# Designing a minibinder against phosphopantetheine adenylyltransferase

The target, phosphopantetheine adenylyltransferase from Rhizobium meliloti: MTTAFYPGSFDPITNGHLDVLVQALNVAAKVIVAIGVHPGKAPLFSFDERADLIRAALEETLPERAADISVVSFDNLVVDAAREHGARLLVRGLRDGTDLDYEMQMAGMNRQMAPDIQTLFLPAGTASRPITATLVRQIAAMGGDVSAFVPGAVHQALQAKRK

The starting design, a 90-residue minibinder: NKKELILLVFKSDDPKVALEGFAKVMQRLLLDDDDDDPLIKFAIFVGKALMKYIDKGNIKKIRKEVAKEYQKIFGDDDSEEFKKILKKIQ

The predicted pose of the binder on its target:
């Protein structure tokens, strides 16, 4: 109950991710931001870069809770990774109804495999209407302006990597 | 080849092994968030089939339903090697 596990790619963290993280901190004493390792796909940002951007974004938005997060990587089943870190609550954000069916299937399978771990869905706020990290990367790669969708530190980091 | 990864988890005769393998594929798809609608639709169907039959231990029925839905969604647009895998799980 006191520790939540928030898995994702965070490549990079978006305003939608940050909103969910802030909501998660309202219901948990600590939040583990868990970056999934994907061996068949090269990320835009390294693990250390993503961890730094997550911390910078939270420090700007909710500095009094910045000590209550940690950033880890995982490459195993998410329920096993959560247990390794003492978390019994999995947090996922929902952007709209199109996510719901596949998030419900994943939650059902996770409950079957680990009945002691609960999945909590948190809605993305309307002011930070979620754009996926994939779309952010695509728009930035074409030279588009993503400043409305990502924290300031992330916008600067994307400009530095511009391709 | 994400379609192939979904099908290959059914090579085991143990439904619980299939569930864990599929869960790993499914969490990979969700973390990427760049998959197309037919693949996501198929993944949802497979998850429903697993949940429906896993406690009954009926992997053969799961495989039959999955193979049928695969053909319905994707048809015959895959390689000959992949078609062999699909037939093996039927």
């Amino acid at each position: 109950m006191t520790t939540a596990f928030y898995p994702g790619s965070f490549d990079p963290i978006t305003n939608g991710h940050l909103d969910v993280l802030v909501q998660a901190l309202n219901v948990a004493a600590k939040v583990i931001v868990a970056i999934g390792v994907h061996p068949g796909k090269a990320p835009l940002f390294s693990f250390d870069e993503r961890a730094d951007l997550i911390r910078a974004a939270l420090e700007e938005t909710l500095p009094e809770r910045a000590a209550d997060i940690s950033v880890v990587s995982f490459d195993n089943l998410v329920v096993d990774a959560a247990r390794e870190h003492g978390a019994r609550l999995l947090v996922r954000g929902l952007r709209d109804g199109t996510d719901l069916d596949y998030e419900m299937q994943m939650a059902g399978m996770n409950r079957q495999m680990a009945p002691d771990i609960q999945t909590l869905f948190l809605p993305a706020g309307t002011a930070s209407r979620p754009i996926t990290a994939t779309l952010v990367r695509q728009i930035a790669a074409m030279g588009g302006d993503v400043s409305a969708f990502v924290p300031g530190a992330v916008h600067q980091a994307l400009q530095a990597k511009r391709k | 080849n994400k379609k192939e990864l979904i099908l290959l988890v059914f090579k085991s005769d143990d439904p619980k092994v299939a569930l864990e393998g599929f869960a790993k594929v499914m969490q990979r798809l969700l973390l990427d968030d760049d998959d197309d609608d037919p693949l996501i639709k198929f993944a949802i169907f497979v998850g429903k089939a697993l949940m429906k039959y896993i406690d009954k231990g009926n992997i053969k029925k799961i495989r039959k339903e999955v193979a049928k839905e695969y053909q319905k969604i994707f048809g015959d647009d895959d390689s000959e090697e992949f078609k062999k895998i699909l037939k093996k799980i039927q």

The site centers on a helical stretch of the target that displays Y102, Q105, M106, M109, Q112 and M113, a largely nonpolar surface with L77 and V78 beside it. Nearby lie the charged R95, D99, D101 and E103, and a more polar region around S9, H38, K41 and T134. The binder meets this site with its second and third helices and the loop between them.

All structures and effects on binding here come from a computer model, and none was measured. Each variant is built on the best design so far, called the baseline, and compared with it. Swaps always refer to binder residues.

1. Q27M changes a glutamine in helix 2 that hydrogen-bonds to the backbone of the target's N76 and V78 and rests against L77 and M106. The swap is predicted to be beneficial, and it enters the baseline. Methionine gives up the hydrogen bonds but lies against the target's F74, V78 and M106, while the binder's K24 picks up L77. In this setting, a flexible nonpolar side chain seems to gain enough from its greasy neighbors to cover the loss.

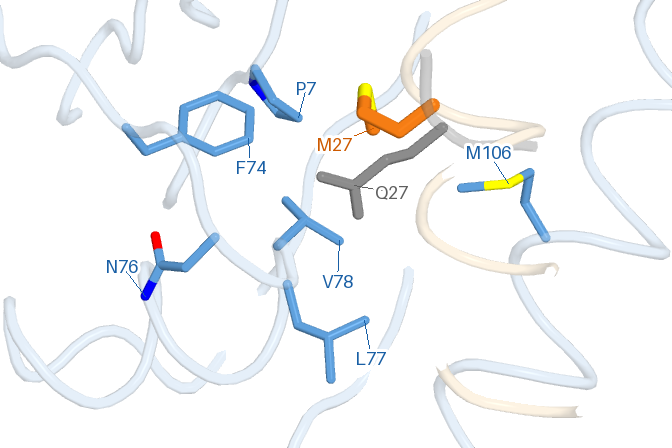
Q27M near the target's F74, N76, L77, V78 and M106, with the old side chain in gray, the new one in orange and target residues in blue. Dashes in these pictures mark polar contacts in a single prediction; the discussion ignores those that don't recur across predictions.

2. A23S+M26G+D32Y+L50Y alters both helices. A23 touches the target's M113, M26 nestles among Y102, Q105, M106 and M109, D32 hydrogen-bonds to H38 and K41, and L50 has no lasting partner. The predicted effect is strongly negative. S23 keeps its contact and Y32 finds hydrogen bonds to the target's G36 and R50, but G26 only grazes M106. Removing a central side chain and putting flexible glycine in a helix is a likely cause, though the swaps cannot be separated.

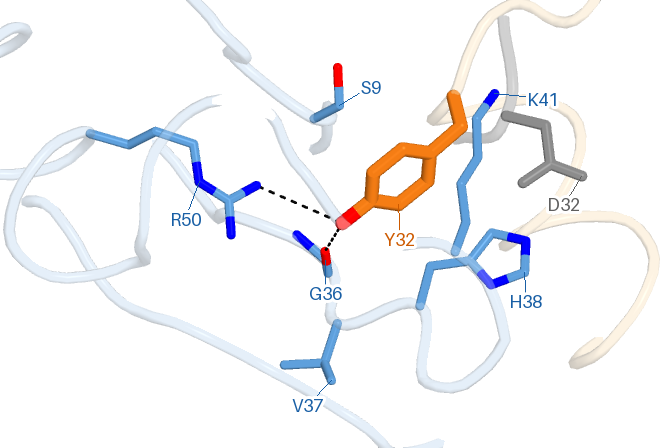
D32Y with the target's S9, G36, H38, K41 and R50.

3. I44L rearranges a helix 3 side chain that sits against the target's D101 and Y102. It is predicted to be neutral, so I44 stays. Leucine holds both contacts and adds Q105, while the binder's D33 lets go of T134. Either of these equally sized nonpolar residues appears able to fill the spot.

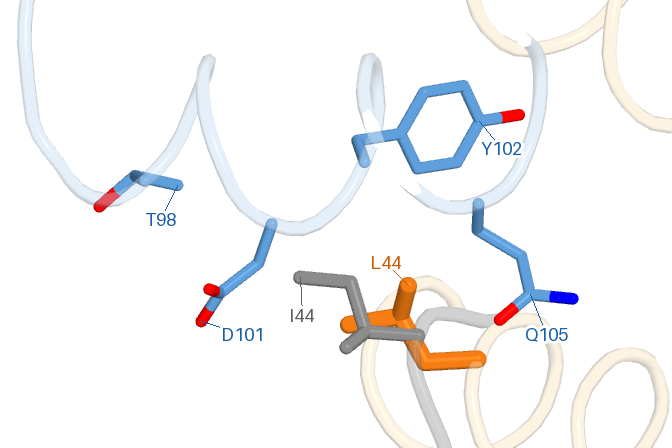
I44L with the target's T98, D101, Y102 and Q105.

4. L29I concerns a helix 2 leucine that only brushes the target's Y102. This variant is predicted to stabilize the complex and becomes the baseline. Isoleucine, which branches closer to the backbone, settles against the tyrosine, and that closer fit may explain the gain. Nearby contacts shift too: the binder's L31 forms a backbone hydrogen bond to S9, and D33 trades T134 for a hydrogen bond to T132.

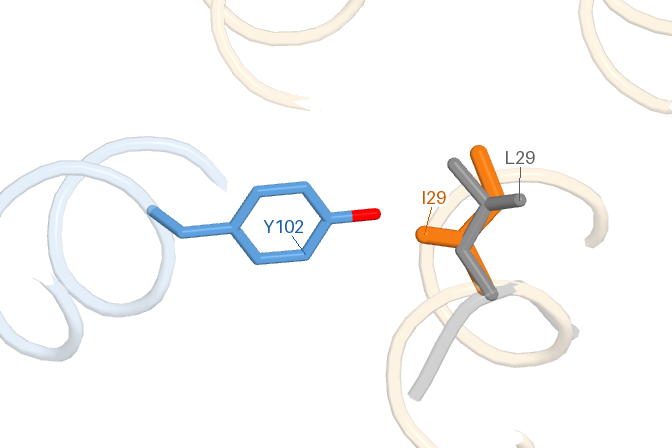
L29I beside the target's Y102.

5. In V17E+L31F+D33G+M51L, V17 starts with no regular target contact. L31 lies against the target's G8, S9 and G36, D33 hydrogen-bonds to T132, and M51 touches M109 and Q112. The combination is predicted to be strongly deleterious and is dropped. F31 reaches H38 and F74, G33 loses the hydrogen bond, and L51 shifts toward G108. The binder's M27 also loses F74 and V78, so the larger ring at 31 may be displacing it, although no swap is isolated here.

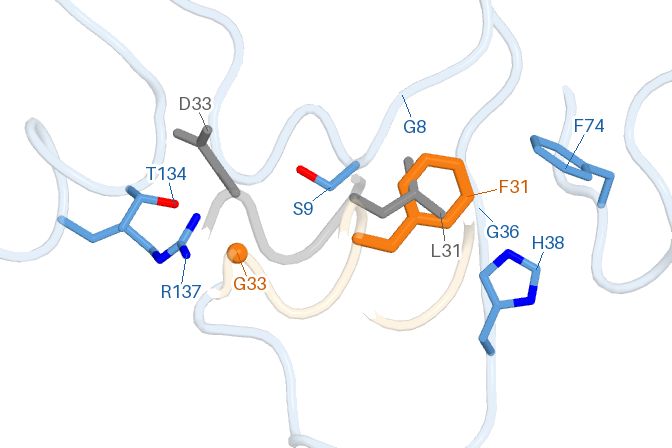
L31F and D33G with the target's G8, S9, G36, H38, F74, T134 and R137.

6. M51W is a single swap at the helix 3 methionine that touches the target's M109 and Q112. The model predicts that it greatly destabilizes the complex. Tryptophan contacts only G108, and the backbone hydrogen bond from the binder's G47 to Q105 disappears. The broad, rigid ring probably cannot fit where the slender methionine lay, so the added bulk buys less contact.

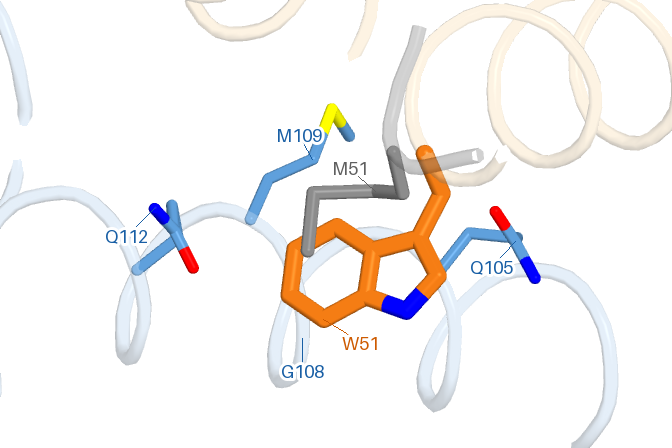
M51W with the target's Q105, G108, M109 and Q112.

7. D32Y+D33S+K48R+M51A replaces D32, which hydrogen-bonds to the target's H38 and T134, and D33, which does so to T132. K48 only skims Q105, and M51 rests on M109 and Q112. The predicted effect is negative by a wide margin. Y32 again bonds to the target's G36 and R50, and R48 forms a salt bridge with D101, but S33 and A51 hold on to nothing. The new polar links may be poor payment for emptying position 51, though any of the swaps could contribute.

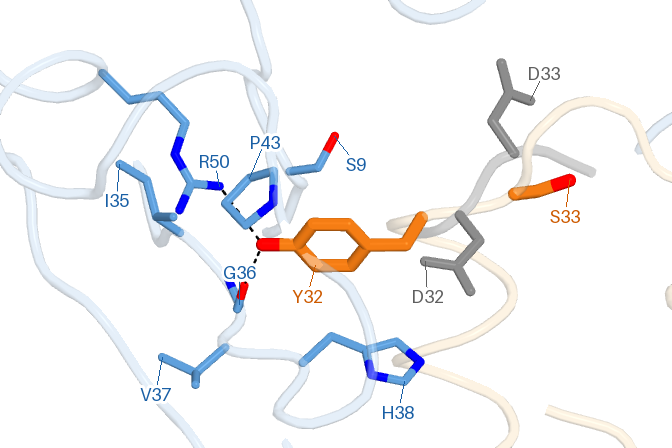
D32Y and D33S with the target's S9, G36, H38 and R50.

8. M26L changes the helix 2 residue surrounded by the target's Y102, Q105, M106 and M109. On its own, it is predicted to be deleterious, and methionine stays. Leucine keeps Q105, M106 and M109 but loses both the packing and the backbone hydrogen bond with Y102, and the binder's I29 slips off that ring too. Being nonpolar is apparently not enough here: methionine's longer, unbranched chain seems to be what spans the site.

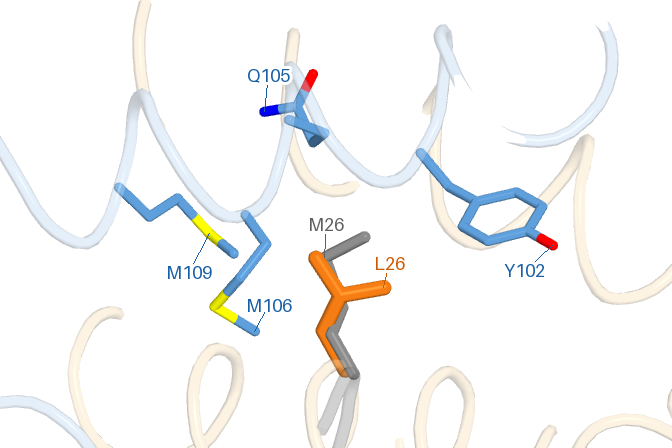
M26L with the target's Y102, Q105, M106 and M109.

9. E20S+M26T+G47H+M51W covers E20, which leans on the target's L77 and M113, and the central M26. It also takes in G47, whose backbone hydrogen-bonds to Q105, and M51, next to M109 and Q112. This set is predicted to be highly deleterious. The model cannot place the binder reliably, so there are no new contacts to interpret. M51W was already costly alone, and shortening residue 26 while enlarging residue 47 may compound the damage.

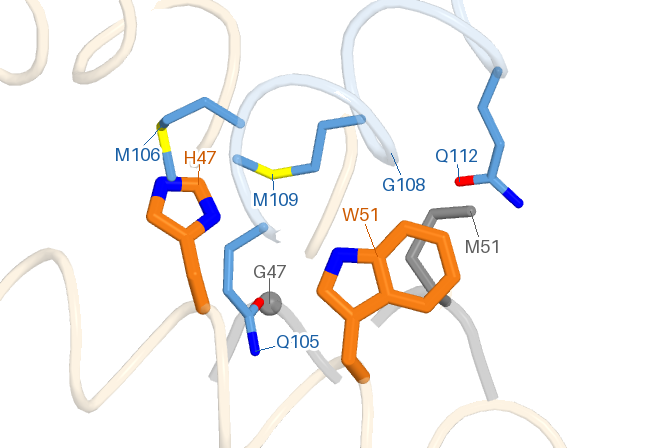
M51W and G47H with the target's Q105, M106, G108, M109 and Q112.

10. M51L, this time alone, again alters the contact with the target's M109 and Q112. The predicted effect is negligible, and the baseline keeps M51. Leucine retains M109 and exchanges Q112 for G108. A medium-sized aliphatic side chain seems to be enough here, which suggests that the trouble in variant 5 involved its other swaps.

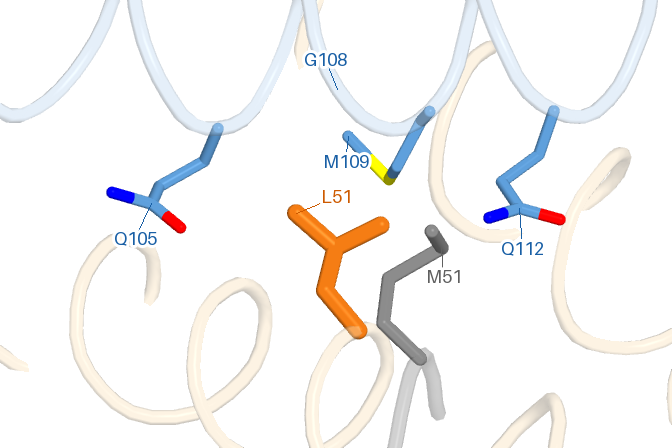
M51L with the target's Q105, G108, M109 and Q112.

11. E20M+R28T+G47L+M51Y changes E20, against the target's L77 and M113, and R28, against H38. In helix 3 it changes G47, beside Q105, and M51, beside M109 and Q112. The variant is predicted to destabilize the complex severely, and its binding position is too uncertain to read contacts from. As in variant 9, a large side chain at 47 comes with a ring at 51. These sit one helical turn apart and could hold helix 3 away from the target, but that remains a guess.

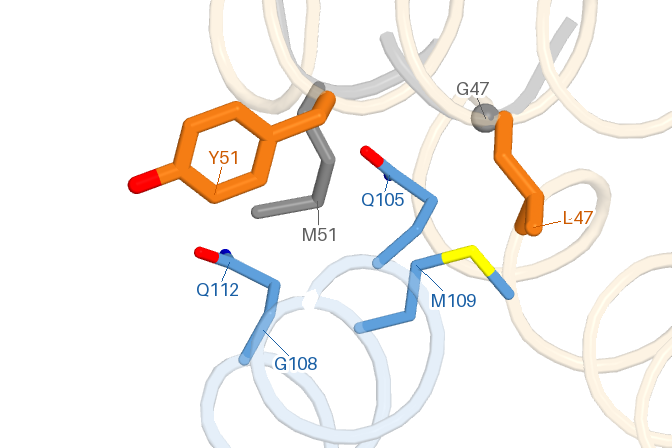
M51Y and G47L, laid onto the earlier design's pose, with the target's Q105, G108, M109 and Q112.

12. A43I enlarges a helix 3 alanine that makes only glancing contact with the target's Y102. The predicted effect is large and negative. Isoleucine does reach the ring, but the binder's M26 loses M109 and its E20 loses M113. The extra volume may wedge the partners apart, so a new contact at one position can cost more valuable ones elsewhere.

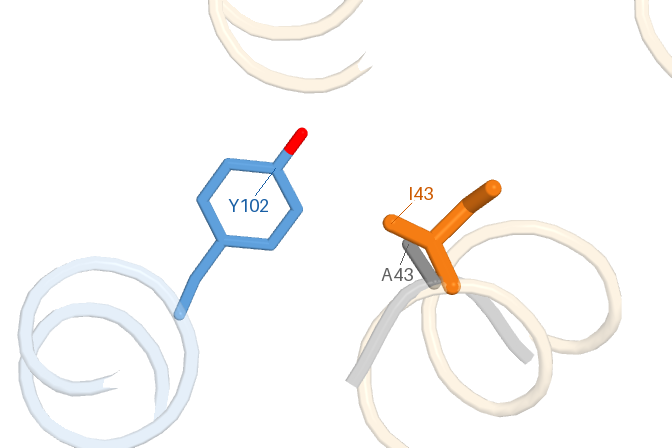
A43I beside the target's Y102.

13. A18I+L30K+P38D+M51L includes two binder positions, A18 and P38, that have no lasting contact with the target. L30 lies against the target's Y102, E103 and M106, and M51 against M109 and Q112. The set is predicted to be beneficial, and all four swaps carry forward. K30 keeps Y102 and forms a salt bridge with D99, despite coming close to the positively charged R95. L51 touches Q105, G108 and M109, while the binder's M27 loses F74. The salt bridge is a plausible source of the gain, since M51L was neutral alone, but it was not isolated, and I18 and D38 could act through the binder's fold.

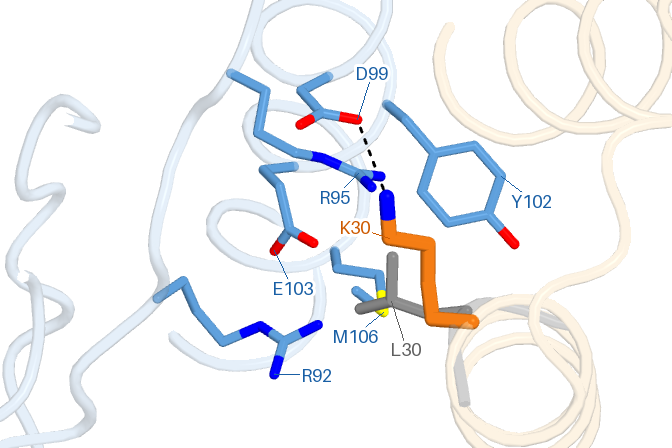
L30K with the target's R92, R95, D99, Y102, E103 and M106.

14. E20K reverses the charge of a helix 2 residue resting on the target's L77 and M113. The swap is predicted to be neutral and is not kept. Lysine touches the same residues. Both partners are nonpolar, so the carbon stem of the side chain probably matters more than the charge at its tip.

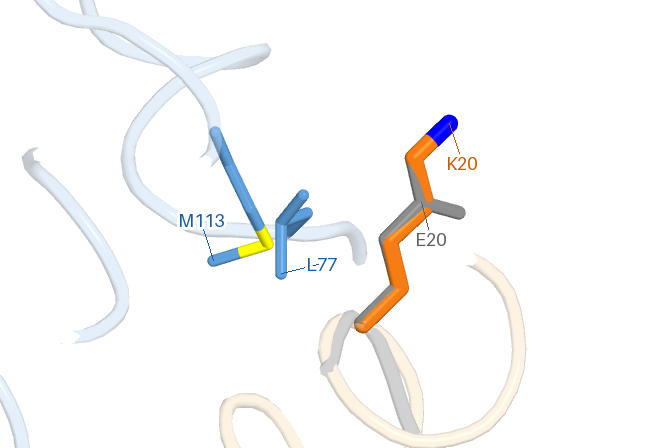
E20K with the target's L77 and M113.

15. D55T swaps a helix 3 aspartate that is only just within reach of the target's Q112. Predicted binding is essentially unchanged, and D55 remains. Threonine makes the same faint contact, as might be expected at the rim of an interface.

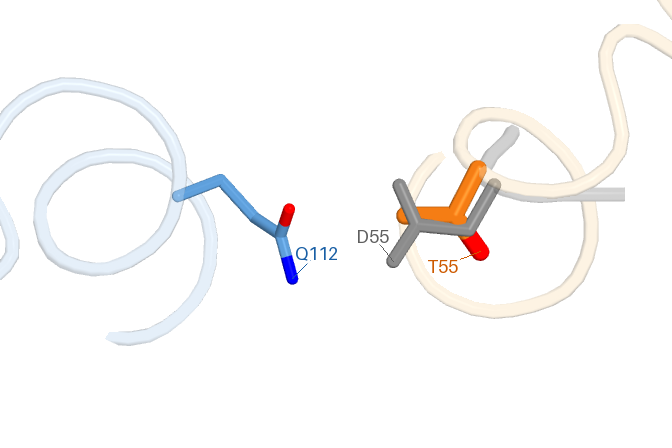
D55T beside the target's Q112.

16. M27Q restores the original glutamine where methionine now touches the target's V78 and M106. The predicted effect is neutral, so M27 stays. Glutamine recovers its hydrogen bonds to the backbone of N76 and V78 and touches L77, V78 and M106. Methionine's advantage in variant 1 thus seems to depend on context, perhaps on the F74 contact that it has since lost.

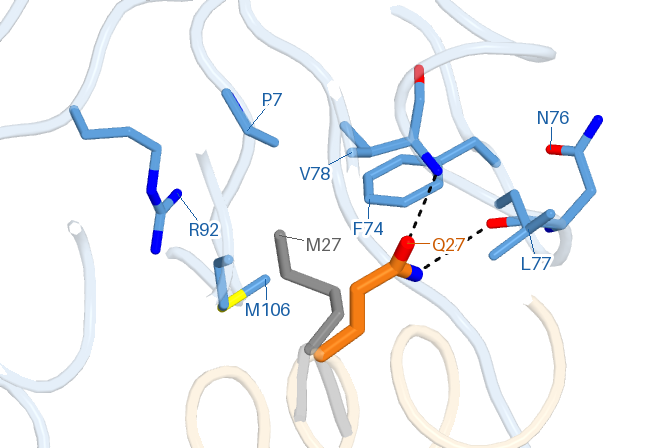
M27Q with the target's F74, N76, L77, V78 and M106.

17. D33G removes a loop side chain that now hydrogen-bonds to the target's T134 and rests against it. This is predicted to be neutral, and the baseline keeps D33. Glycine scarcely contacts T134, so the hydrogen bond appears to contribute little. That fits the way D33 has switched between T132 and T134 from one variant to another.

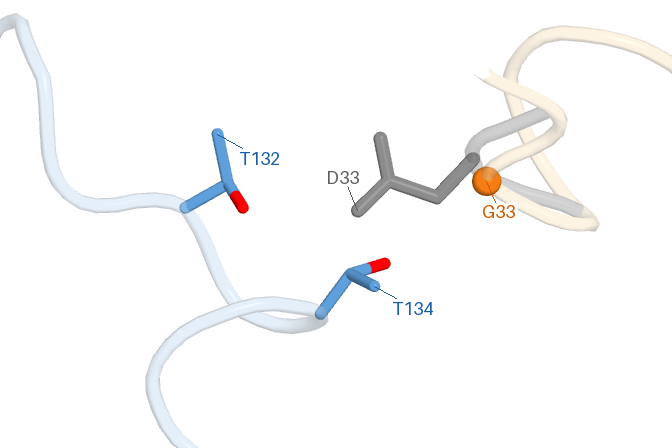
D33G with the target's T132 and T134.

The best design overall is variant 13, which carries A18I+Q27M+L29I+L30K+P38D+M51L. It is predicted to bind far better than the starting design, and its interface is modelled with confidence.

Its sequence: NKKELILLVFKSDDPKVILEGFAKVMMRIKLDDDDDDDLIKFAIFVGKALLKYIDKGNIKKIRKEVAKEYQKIFGDDDSEEFKKILKKIQ

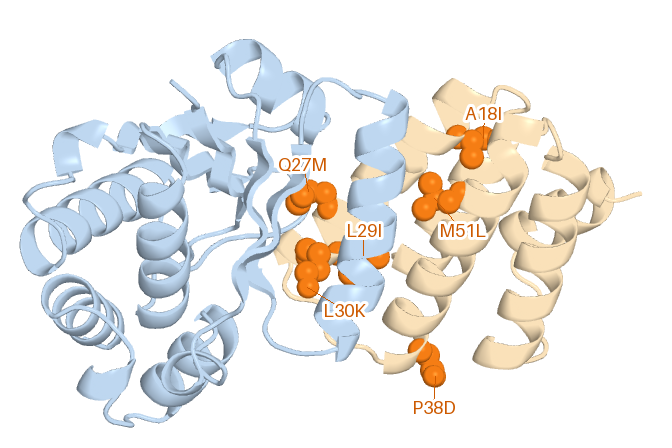
The final complex, with the target in pale blue, the binder in pale orange and the side chains that differ from the start as orange spheres.

For this target, the predictions favor a close nonpolar fit around its Y102, M106 and M109. The binder's M26 is central, and even leucine is a poorer substitute. Isoleucine is preferred to leucine at 29, and either serves at 44, both beside Y102. Position 51 suits a medium-sized chain, methionine or leucine, against M109. The binder's L19, F22 and I40 also line this surface, though they were never varied.

The edges allow more choice. Position 27 takes methionine or glutamine in the final context, position 20 takes a long side chain of either charge, and the swaps tried alone at 33 and 55 make little predicted difference. Lysine at 30, paired with the target's D99, belongs to the best design, although its own contribution is unproven.

The predictions chiefly disfavor extra bulk on helix 3, where isoleucine at 43 and tryptophan at 51 are each very costly alone. Large residues at 47, very small ones at 26 or 51, and aromatic rings at 31 or 32 appear only in combinations that fare poorly, so they call for caution even though their individual effects are unknown.